A binder at this site on a thiamine phosphate synthase/TenI domain-containing protein, from unclassified Gammaproteobacteria, faces two kinds of chemistry at once. The strands present aromatic and aliphatic side chains, while the loops around them carry acids, amides and backbone polar groups. Covering the greasy part means also accommodating groups that would otherwise bond to water. The binder here is a 126-residue nanobody. All structures and binding outcomes below are computed predictions, and none has been tested in an assay.

Target sequence: MIIEAKFLPITPSVIPENFFSNIKELLKKSNFLIYRVNKDLFSIEHWEATKRIYEDNNGFIILHSNLRKYVPQENNIHLTSKHLMESDKKNVLFAGASCHNENEVKKALELDLDYILISPIKKLPNKNSPLGWERFSKLARLFPGPSFALGGMNLYDLNEAKLYGAQGIAGIRSFFNLQND

Starting nanobody: QVQLQESGGGLVAAGGSLRLSCAASGNISRIYAVGWYRQAPGKERELVASINRGGTTNYADSVKGRFTISRDNAKNTVYLAMASLKPEDTAVYYCAAALKPSMRDGGYPEKYYNYWGQGTQVTVSS

Modelled complex:
């Protein structure tokens, strides 16, 4: 049976004490992880330990582009929308990007990226107006590769996301159980 | 830096069986999937079967139930067991290796396969 990527966890900005037990549980639901921590808290040792756990368990780790300067040799990158729009060529083996509008999705298509995150779907505190599922669907249609919904997602949103053209959902809190929301 | 070598092709009567082997060497730690493709003369190359690092398999509809892809990690070899062969299965069979994972439903796009073997001929006679 083919197991498609349905869930795309993103690490919290601040690394929790139970982080490594959490990622062991996450590997039961997803082989992928976007490693995004506050750059002021970045530790090369923590990055390498996390990467080893994923690689030893048939997983794949992706470095957030805001951390690229700390791991310049890394070939699996998740681009911020700013870094996406600044890029002329895909210079890495595997790349995805955060996209919020048609221009950013078209840029991701132009660069032949491996996936995109479309956000924010639902209202979040201190965030721009949400896209909603209708706008998500229009944006996802422009990108022939996998699109993941981000922003206010929980695990129960998967089926709805698929109806609107997502391959899956991405998130932080739903995957790391930071406060038993 | 990955090399792939196919073996096991040949001539077989319809209804017969063959097992193809794809031995990988070089920097094999970077292989995320191996696929078997086939190409008959004058036809486009098509996926037959694939297997990823986690053991997930994918098959073309035309071979489901007849072909089985498997992997021996100790030998760094991927096999394609072909049963109930038909004349339509006649083609050159290629193994290919992908160096990045696929998030896509249905497995790996052909463009993800960066290394290809030289091919092995399978001929199924009536």
């Amino acid at each position: 049976m083919i197991i498609e990527a349905k869930f795309l966890p993103i690490t919290p900005s601040v690394i929790p004490e139970n982080f490594f037990s959490n990622i062991k549980e996450l590997l039961k639901k997803s082989n992928f992880l976007i490693y995004r921590v506050n750059k002021d808290l970045f530790s090369i040792e923590h990055w390498e330990a996390t990467k080893r756990i994923y690689e030893d368990n048939n997983g794949f780790i992706i470095l957030h582009s805001n951390l690229r300067k700390y791991v310049p040799q890394e070939n699996n990158i998740h681009l911020t929308s700013k870094h996406l729009m600044e890029s002329d060529k895909k210079n890495v083996l595997f790349a995805g990007a955060s996209c919020h509008n048609e221009n950013e999705v078209k840029k991701a298509l132009e660069l032949d990226l491996d996936y995109i995150l479309i956000s924010p779907i639902k209202k979040l505190p201190n965030k721009n107006s949400p896209l909603g599922w209708e706008r998500f669907s229009k944006l996802a249609r422009l990108f022939p590769g996998p699109s993941f919904a981000l922003g206010g997602m929980n695990l129960y949103d998967l089926n709805e996301a698929k109806l609107y053209g997502a391959q899956g959902i991405a998130g932080i809190r739903s995957f790391f159980n930071l406060q038993n929301d | 830096q990955v090399q792939l070598q196919e073996s096991g092709g040949g001539l077989v009567a319809a209804g017969g069986s063959l097992r193809l082997s794809c031995a990988a060497s070089g920097n094999i730690s970077r292989i995320y999937a191996v696929g078997w493709y086939r190409q008959a003369p004058g036809k486009e190359r098509e996926l037959v079967a694939s297997i990823n690092r986690g053991g997930t398999t994918n098959y073309a509809d035309s071979v489901k139930g007849r072909f089985t892809i498997s992997r021996d990690n100790a030998k760094n070899t991927v096999y394609l067991a072909m049963a109930s062969l038909k004349p339509e299965d006649t083609a050159v069979y290629y193994c290919a290796a992908a160096l990045k994972p696929s998030m896509r439903d249905g497995g790996y796009p052909e463009k993800y396969y960066n290394y290809w073997g030289q091919g092995t001929q399978v001929t199924v006679s009536s």

Numbering runs sequentially along each chain and follows no antibody scheme. In the starting design, which is the first lead, CDR3 lies across the strands, and CDR1 and CDR2 make smaller contacts. Each mutant is built on the current lead and compared with it.

The first mutant, R53S/T56V/P101I, is predicted to be severely damaging. In the lead, P101 of CDR3 rests against target F32, F60 and F94, while in CDR2 R53 leans on target N58 and T56 grazes target M1 and I2. The mutant cannot be placed reliably, so its contacts are unknown. Isoleucine is hydrophobic but lacks the ring that restrains a proline backbone, which may matter, although the three changes cannot be separated.

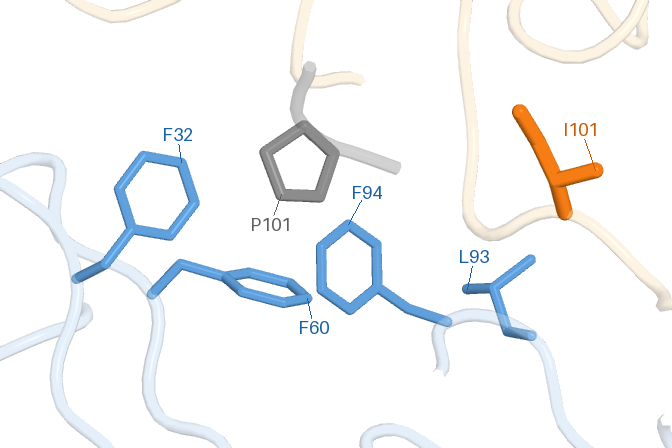
P101I is overlaid on the earlier pose near target F32, F60, L93 and F94, with the old side chain in gray, the new one in orange and target residues in blue. Each close-up shows one of several predicted models, with close polar atoms joined by dashes; the text goes by what most predictions agree on, which may be fewer bonds.

G54S/M103L/Y112L comes out far behind in the prediction. The lead's M103 reaches among target A5, L8, F32, F94, Y115, P146 and F148, and its backbone hydrogen bonds to target Q167. Binder Y112 hydrogen bonds to target D114, and G54 only brushes target N58. No dependable complex emerges for the mutant. Leucine cannot replace the tyrosine hydroxyl, and its branched shape may fit the hydrophobic pocket less well than methionine does.

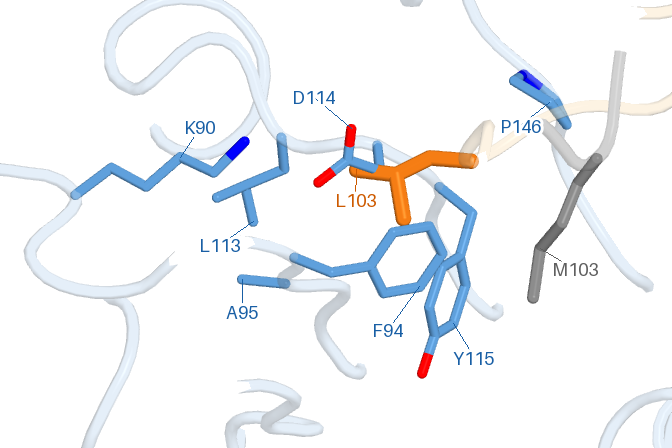
M103L is superimposed on the earlier pose, with target residues including F94, Y115 and P146.

P101S alone is expected to reduce affinity sharply. With the proline ring gone from target F32, F60 and F94, the model no longer settles on a binding position. A small hydroxyl side chain is probably a poor partner for these aromatic rings, and the loop may also become more flexible.

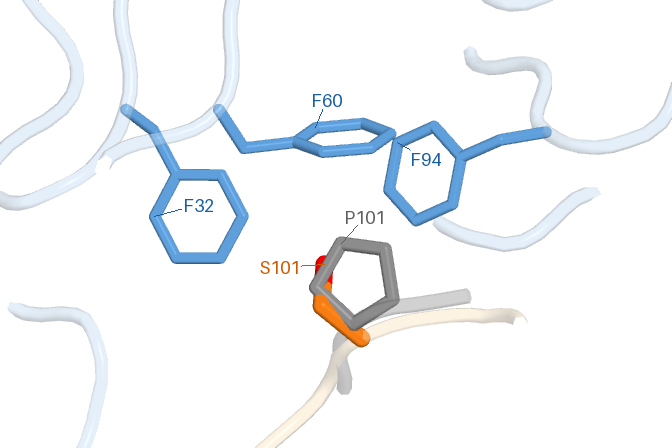
P101S is laid onto the earlier pose beside target F32, F60 and F94.

With N58F/K100F/M103W, the nanobody is much less likely to bind, by the model. In the lead, binder N58 touches target I2. K100 lays its carbon chain along target L93 and F94, hydrogen bonds to the L93 backbone and forms a salt bridge with target D114. The mutant's placement is uncertain, but phenylalanine cannot supply those polar bonds, and tryptophan may be too bulky for the methionine pocket.

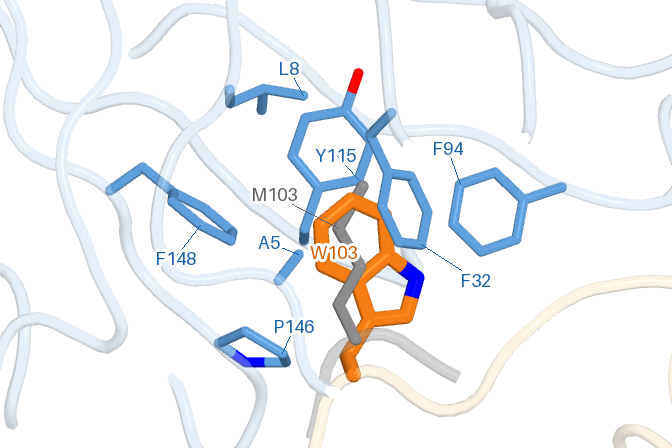
M103W is shown among target A5, L8, F32, F94, Y115, P146 and F148.

Y32N/T56I/A98K is predicted to do heavy damage. The lead's Y32, in CDR1, lies against target F60, whereas T56 makes only glancing contact and A98 has no consistent partner. The mutant gives no trustworthy arrangement to inspect. Loss of the aromatic contact could contribute, as could a long charged side chain at the base of CDR3.

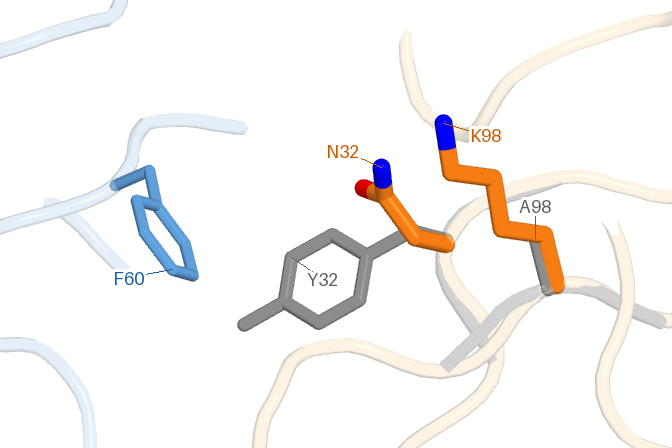
Y32N and A98K are overlaid on the earlier pose with target F60.

K111R is predicted to be tolerated, with essentially no change. Arginine keeps the salt bridge that lysine makes to target D112 and adds some packing against it. Either cation appears to serve here, and the lead retains K111.

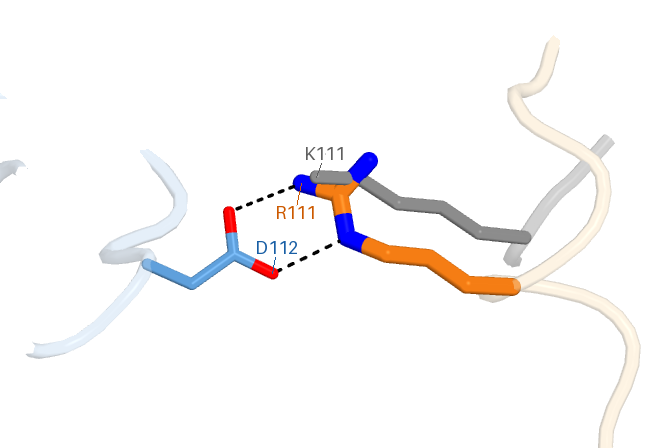
K111R is shown next to target D112.

For N58M/K100G/R104Q, the expected loss of affinity is large. Glycine removes the whole side chain that engages target L93, F94 and D114, and probably loosens the loop. The lead's R104, which hydrogen bonds to the backbone of target P144 and rests on P146, is also replaced, as is the binder residue touching target I2. The complex becomes poorly defined. Both mutants that replace K100 fare badly, although neither isolates it.

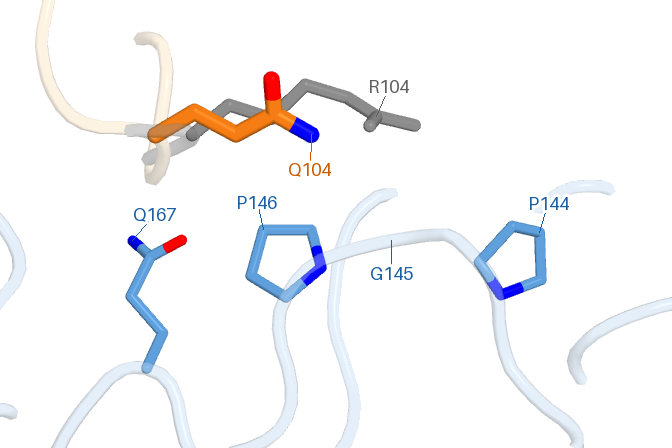
R104Q is shown with target P144, G145, P146 and Q167.

Y32R comes out behind in the prediction. Arginine still lies against target F60 and adds a hydrogen bond to the backbone of target G59. Over in CDR3, however, D105 loses its packing and backbone hydrogen bond with target Q167. The new bond may come at the price of a shift in how the nanobody sits, so a substitution is best judged across the whole interface.

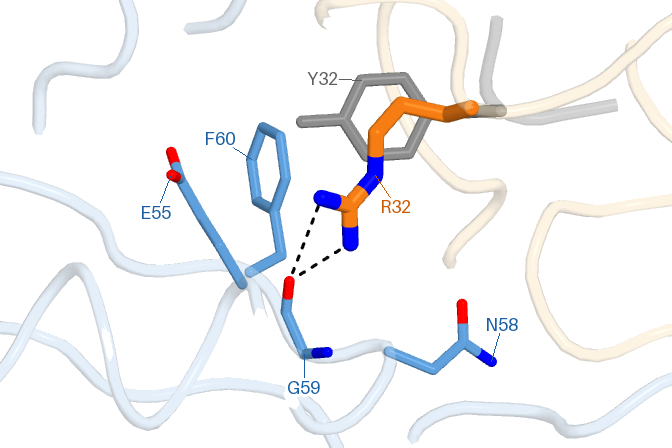
Y32R is shown near target E55, N58, G59 and F60.

R104Y is predicted to be advantageous, and this mutant becomes the current lead. Tyrosine gives up the hydrogen bond to the backbone of target P144 and covers target G145 as well as P146. Binder D105 also loses its backbone bond to target Q167. A glycine followed by a proline offers an uncharged surface suited to a flat ring, and that packing plausibly outweighs the lost bonds.

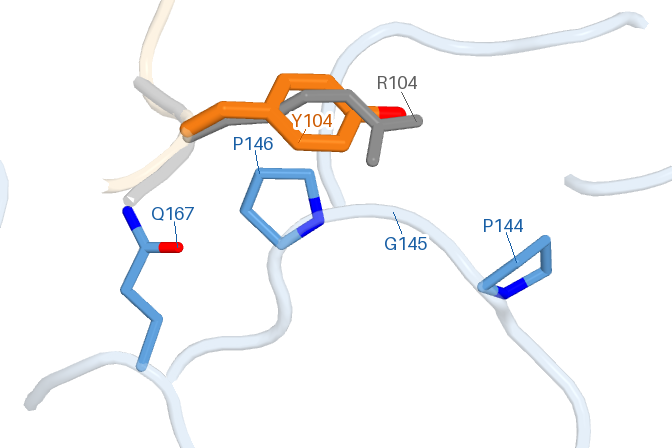
R104Y is shown alongside target P144, G145, P146 and Q167.

Y32F/Y104F/D105N finishes about level with the new lead in the prediction and is not carried forward. Binder F32 still meets target F60, and F104 still covers target G145 and P146, suggesting that the rings matter more than the hydroxyls. The lead's D105 sits near the like charge of target E4 but pairs with target K6. Asparagine gives up that salt bridge and hydrogen bonds to E4, so gain and loss may cancel.

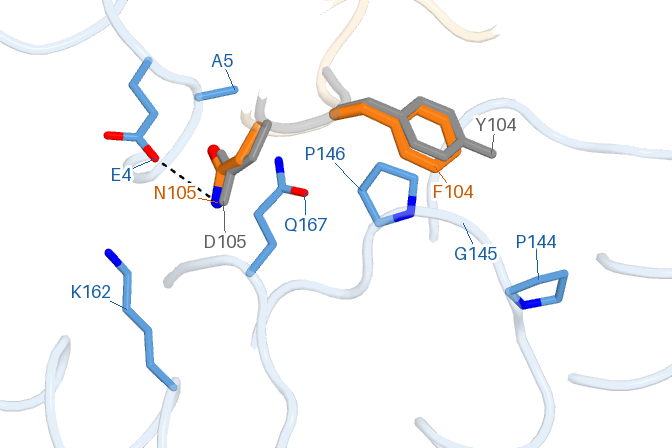
Y104F and D105N appear with target residues including E4, G145, P146 and Q167.

M103L/Y104R is expected to reduce affinity greatly. The model finds no convincing way to dock it. Because Y104R simply restores the original residue, this mutant is the starting design with M103L alone, and the starting design does have a defined interface. That points to leucine as the main problem. The longer, unbranched methionine probably reaches between target F32, F94 and Y115 in a way that leucine cannot, despite their similar hydrophobicity.

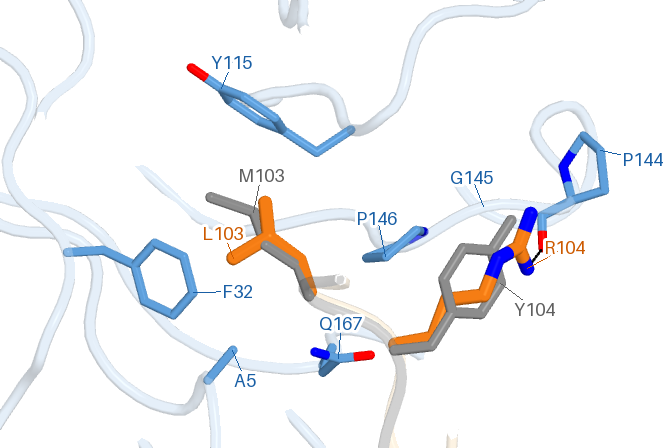
M103L and Y104R are shown with target residues including A5, F32, Y115, G145 and P146.

Y32R/S102L falls far behind the current lead in the prediction. Before the change, Y32 contacts target F60 and S102 just skims target F32; afterwards the binding position is unresolved. Y32R was already unfavorable alone on the starting design. Leucine may add crowding between binder P101 and M103, though no contact shows this.

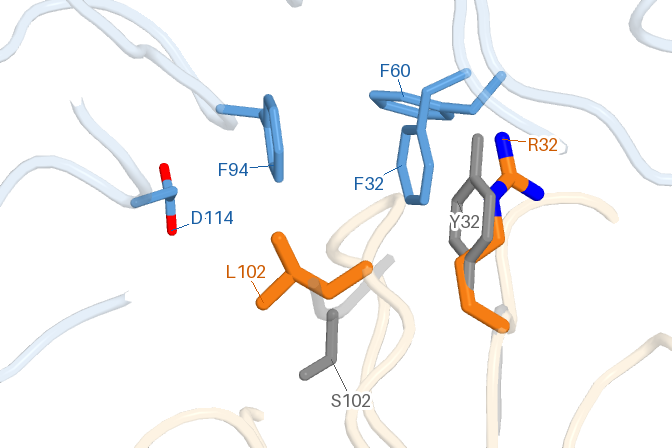
Y32R and S102L are superimposed on the earlier pose near target F32, F60, F94 and D114.

Y32F/G54W is expected to enhance affinity, and both substitutions pass into the current lead. Where glycine hardly reached target N58, tryptophan lies against target I3, N31 and N58 and hydrogen bonds to that asparagine's backbone. Binder F32 preserves the contact with target F60. Elsewhere, binder N58 regains contact with target I2, and D105 gains packing against target E4. The indole, with its broad face and NH donor, is the likelier source of the gain, but it is not tested alone here.

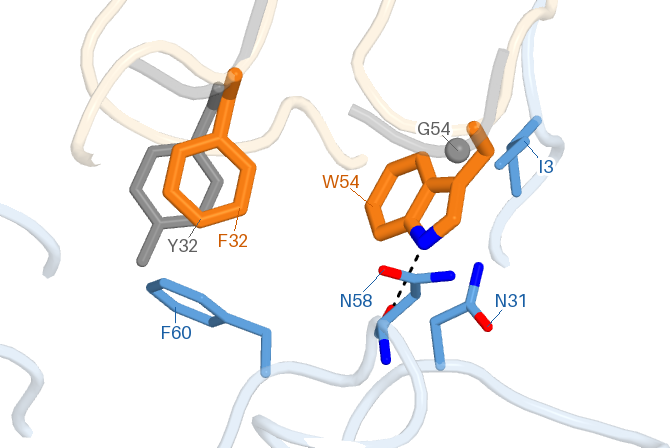
G54W and Y32F are shown with target I3, N31, N58 and F60.

N58M/D105P/Y108T comes out far ahead in the prediction and takes over as the current lead. Proline keeps the packing against target E4 and removes the negative charge beside it, at the cost of a hydrogen bond to target Q167. It may also stiffen CDR3. Binder M58 loses touch with target I2, and position 108 has no lasting contact before or after. Meanwhile W54 extends onto target G59 and F60, and T56 moves from target I2 to I3. Less repulsion and a better seated CDR2 are plausible reasons, but the gain belongs to the three substitutions together.

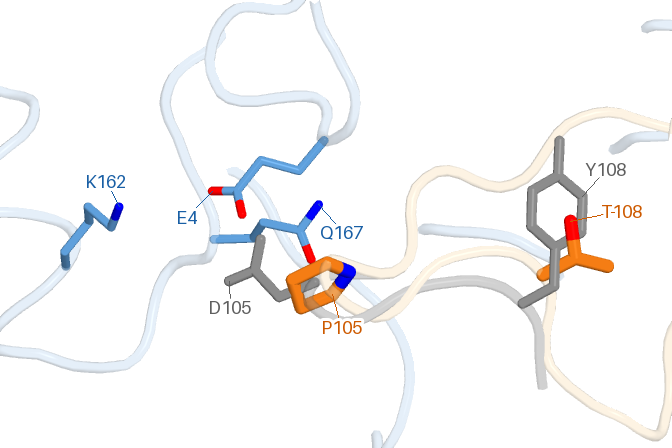
D105P and Y108T are shown with target E4, K162 and Q167.

G55D leaves predicted binding about where it was. Neither glycine nor aspartate engages the target consistently, which probably explains why a charge is tolerated directly beside binder W54. The lead keeps G55.

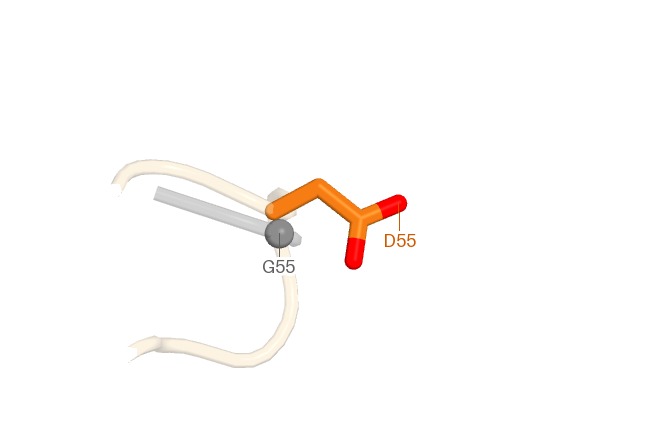
G55D is shown with no target residue near enough to draw.

T56H/P101R/Y104F makes binding far less likely, by the model. In the lead, T56 touches target I3, P101 sits on the target's phenylalanine cluster, and Y104 covers target G145 and P146. The mutant has no reliable placement. Y104F appeared earlier in a tolerated mutant, so suspicion falls mainly on putting a long cation against the aromatic cluster, although T56H may contribute.

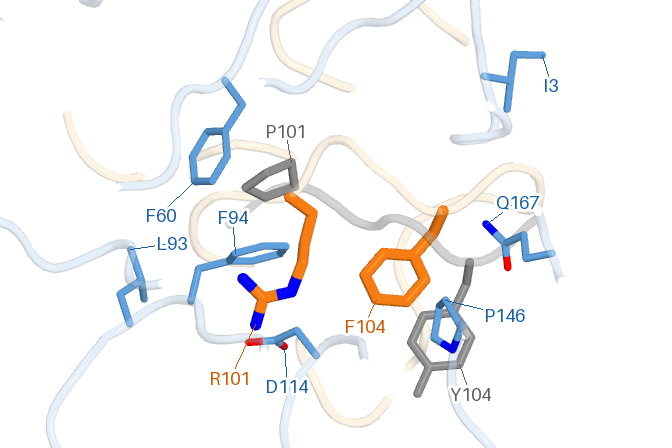
P101R and Y104F are laid onto the earlier pose with target residues including F60, F94 and P146.

M103R/Y104V/P105N is predicted to be strongly damaging. Its contacts cannot be read with confidence, but each substitution removes something the lead uses. Arginine would bring a charge into the hydrophobic pocket, valine takes the ring off target G145 and P146, and asparagine releases the backbone restraint next to target E4. Any of these could share the cost.

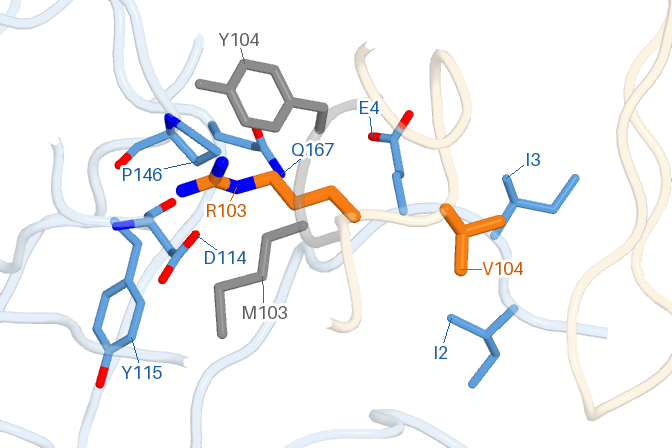
M103R and Y104V are overlaid on the earlier pose with target residues including E4, Y115, P146 and Q167.

W54Y is expected to reduce affinity by a wide margin. Tyrosine still touches target N31 and N58 and hydrogen bonds to the latter's backbone, but it loses tryptophan's contacts with target F32, G59 and F60. This single substitution suggests that the reach of the larger indole is what counts, and that a smaller ring with a hydrogen bond does not replace it.

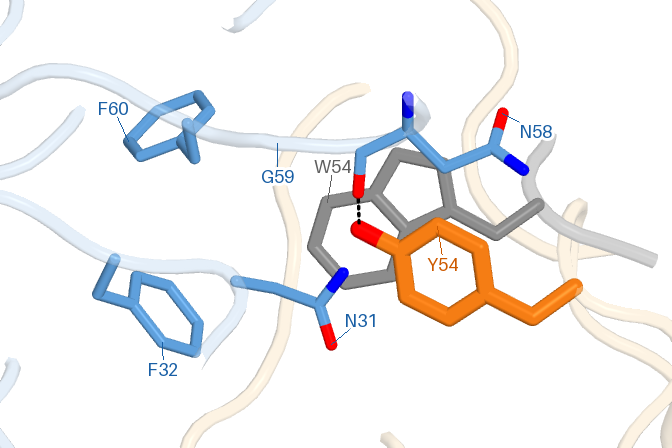
W54Y is shown with target N31, F32, N58, G59 and F60.

The best design overall carries Y32F/G54W/N58M/R104Y/D105P/Y108T. It comes out far ahead of the starting nanobody in the prediction, with a confidently modelled interface.

Final sequence: QVQLQESGGGLVAAGGSLRLSCAASGNISRIFAVGWYRQAPGKERELVASINRWGTTMYADSVKGRFTISRDNAKNTVYLAMASLKPEDTAVYYCAAALKPSMYPGGTPEKYYNYWGQGTQVTVSS

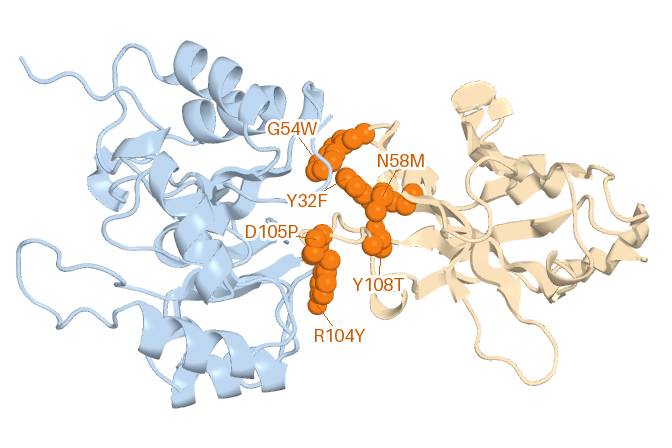
The whole final complex is shown with the target in pale blue, the binder in pale orange and the side chains that differ from the start as orange spheres.

For this target, the predictions favor closely fitted hydrophobic side chains over the strands. Binder P101 sits on target F32, F60 and F94, M103 fills the neighboring pocket, and W54 spans from target N31 and N58 to the same aromatic cluster. Around that core, they favor an aromatic ring at binder position 104 over target G145 and P146. The best design also has an uncharged proline at 105 beside target E4, though that evidence comes from a combined change.

The polar contacts that persist in the model are binder K100 and Y112 with target D114, and lysine or arginine at 111 with target D112. Binder position 32 accepts tyrosine or phenylalanine, and 55 tolerates aspartate. The predictions argue against arginine at 32, against polar or charged side chains at 101 and 103, and, less directly, against removing K100. They also disfavor the seemingly conservative M103L and W54Y, so the core appears to need the right shape as well as the right chemical class.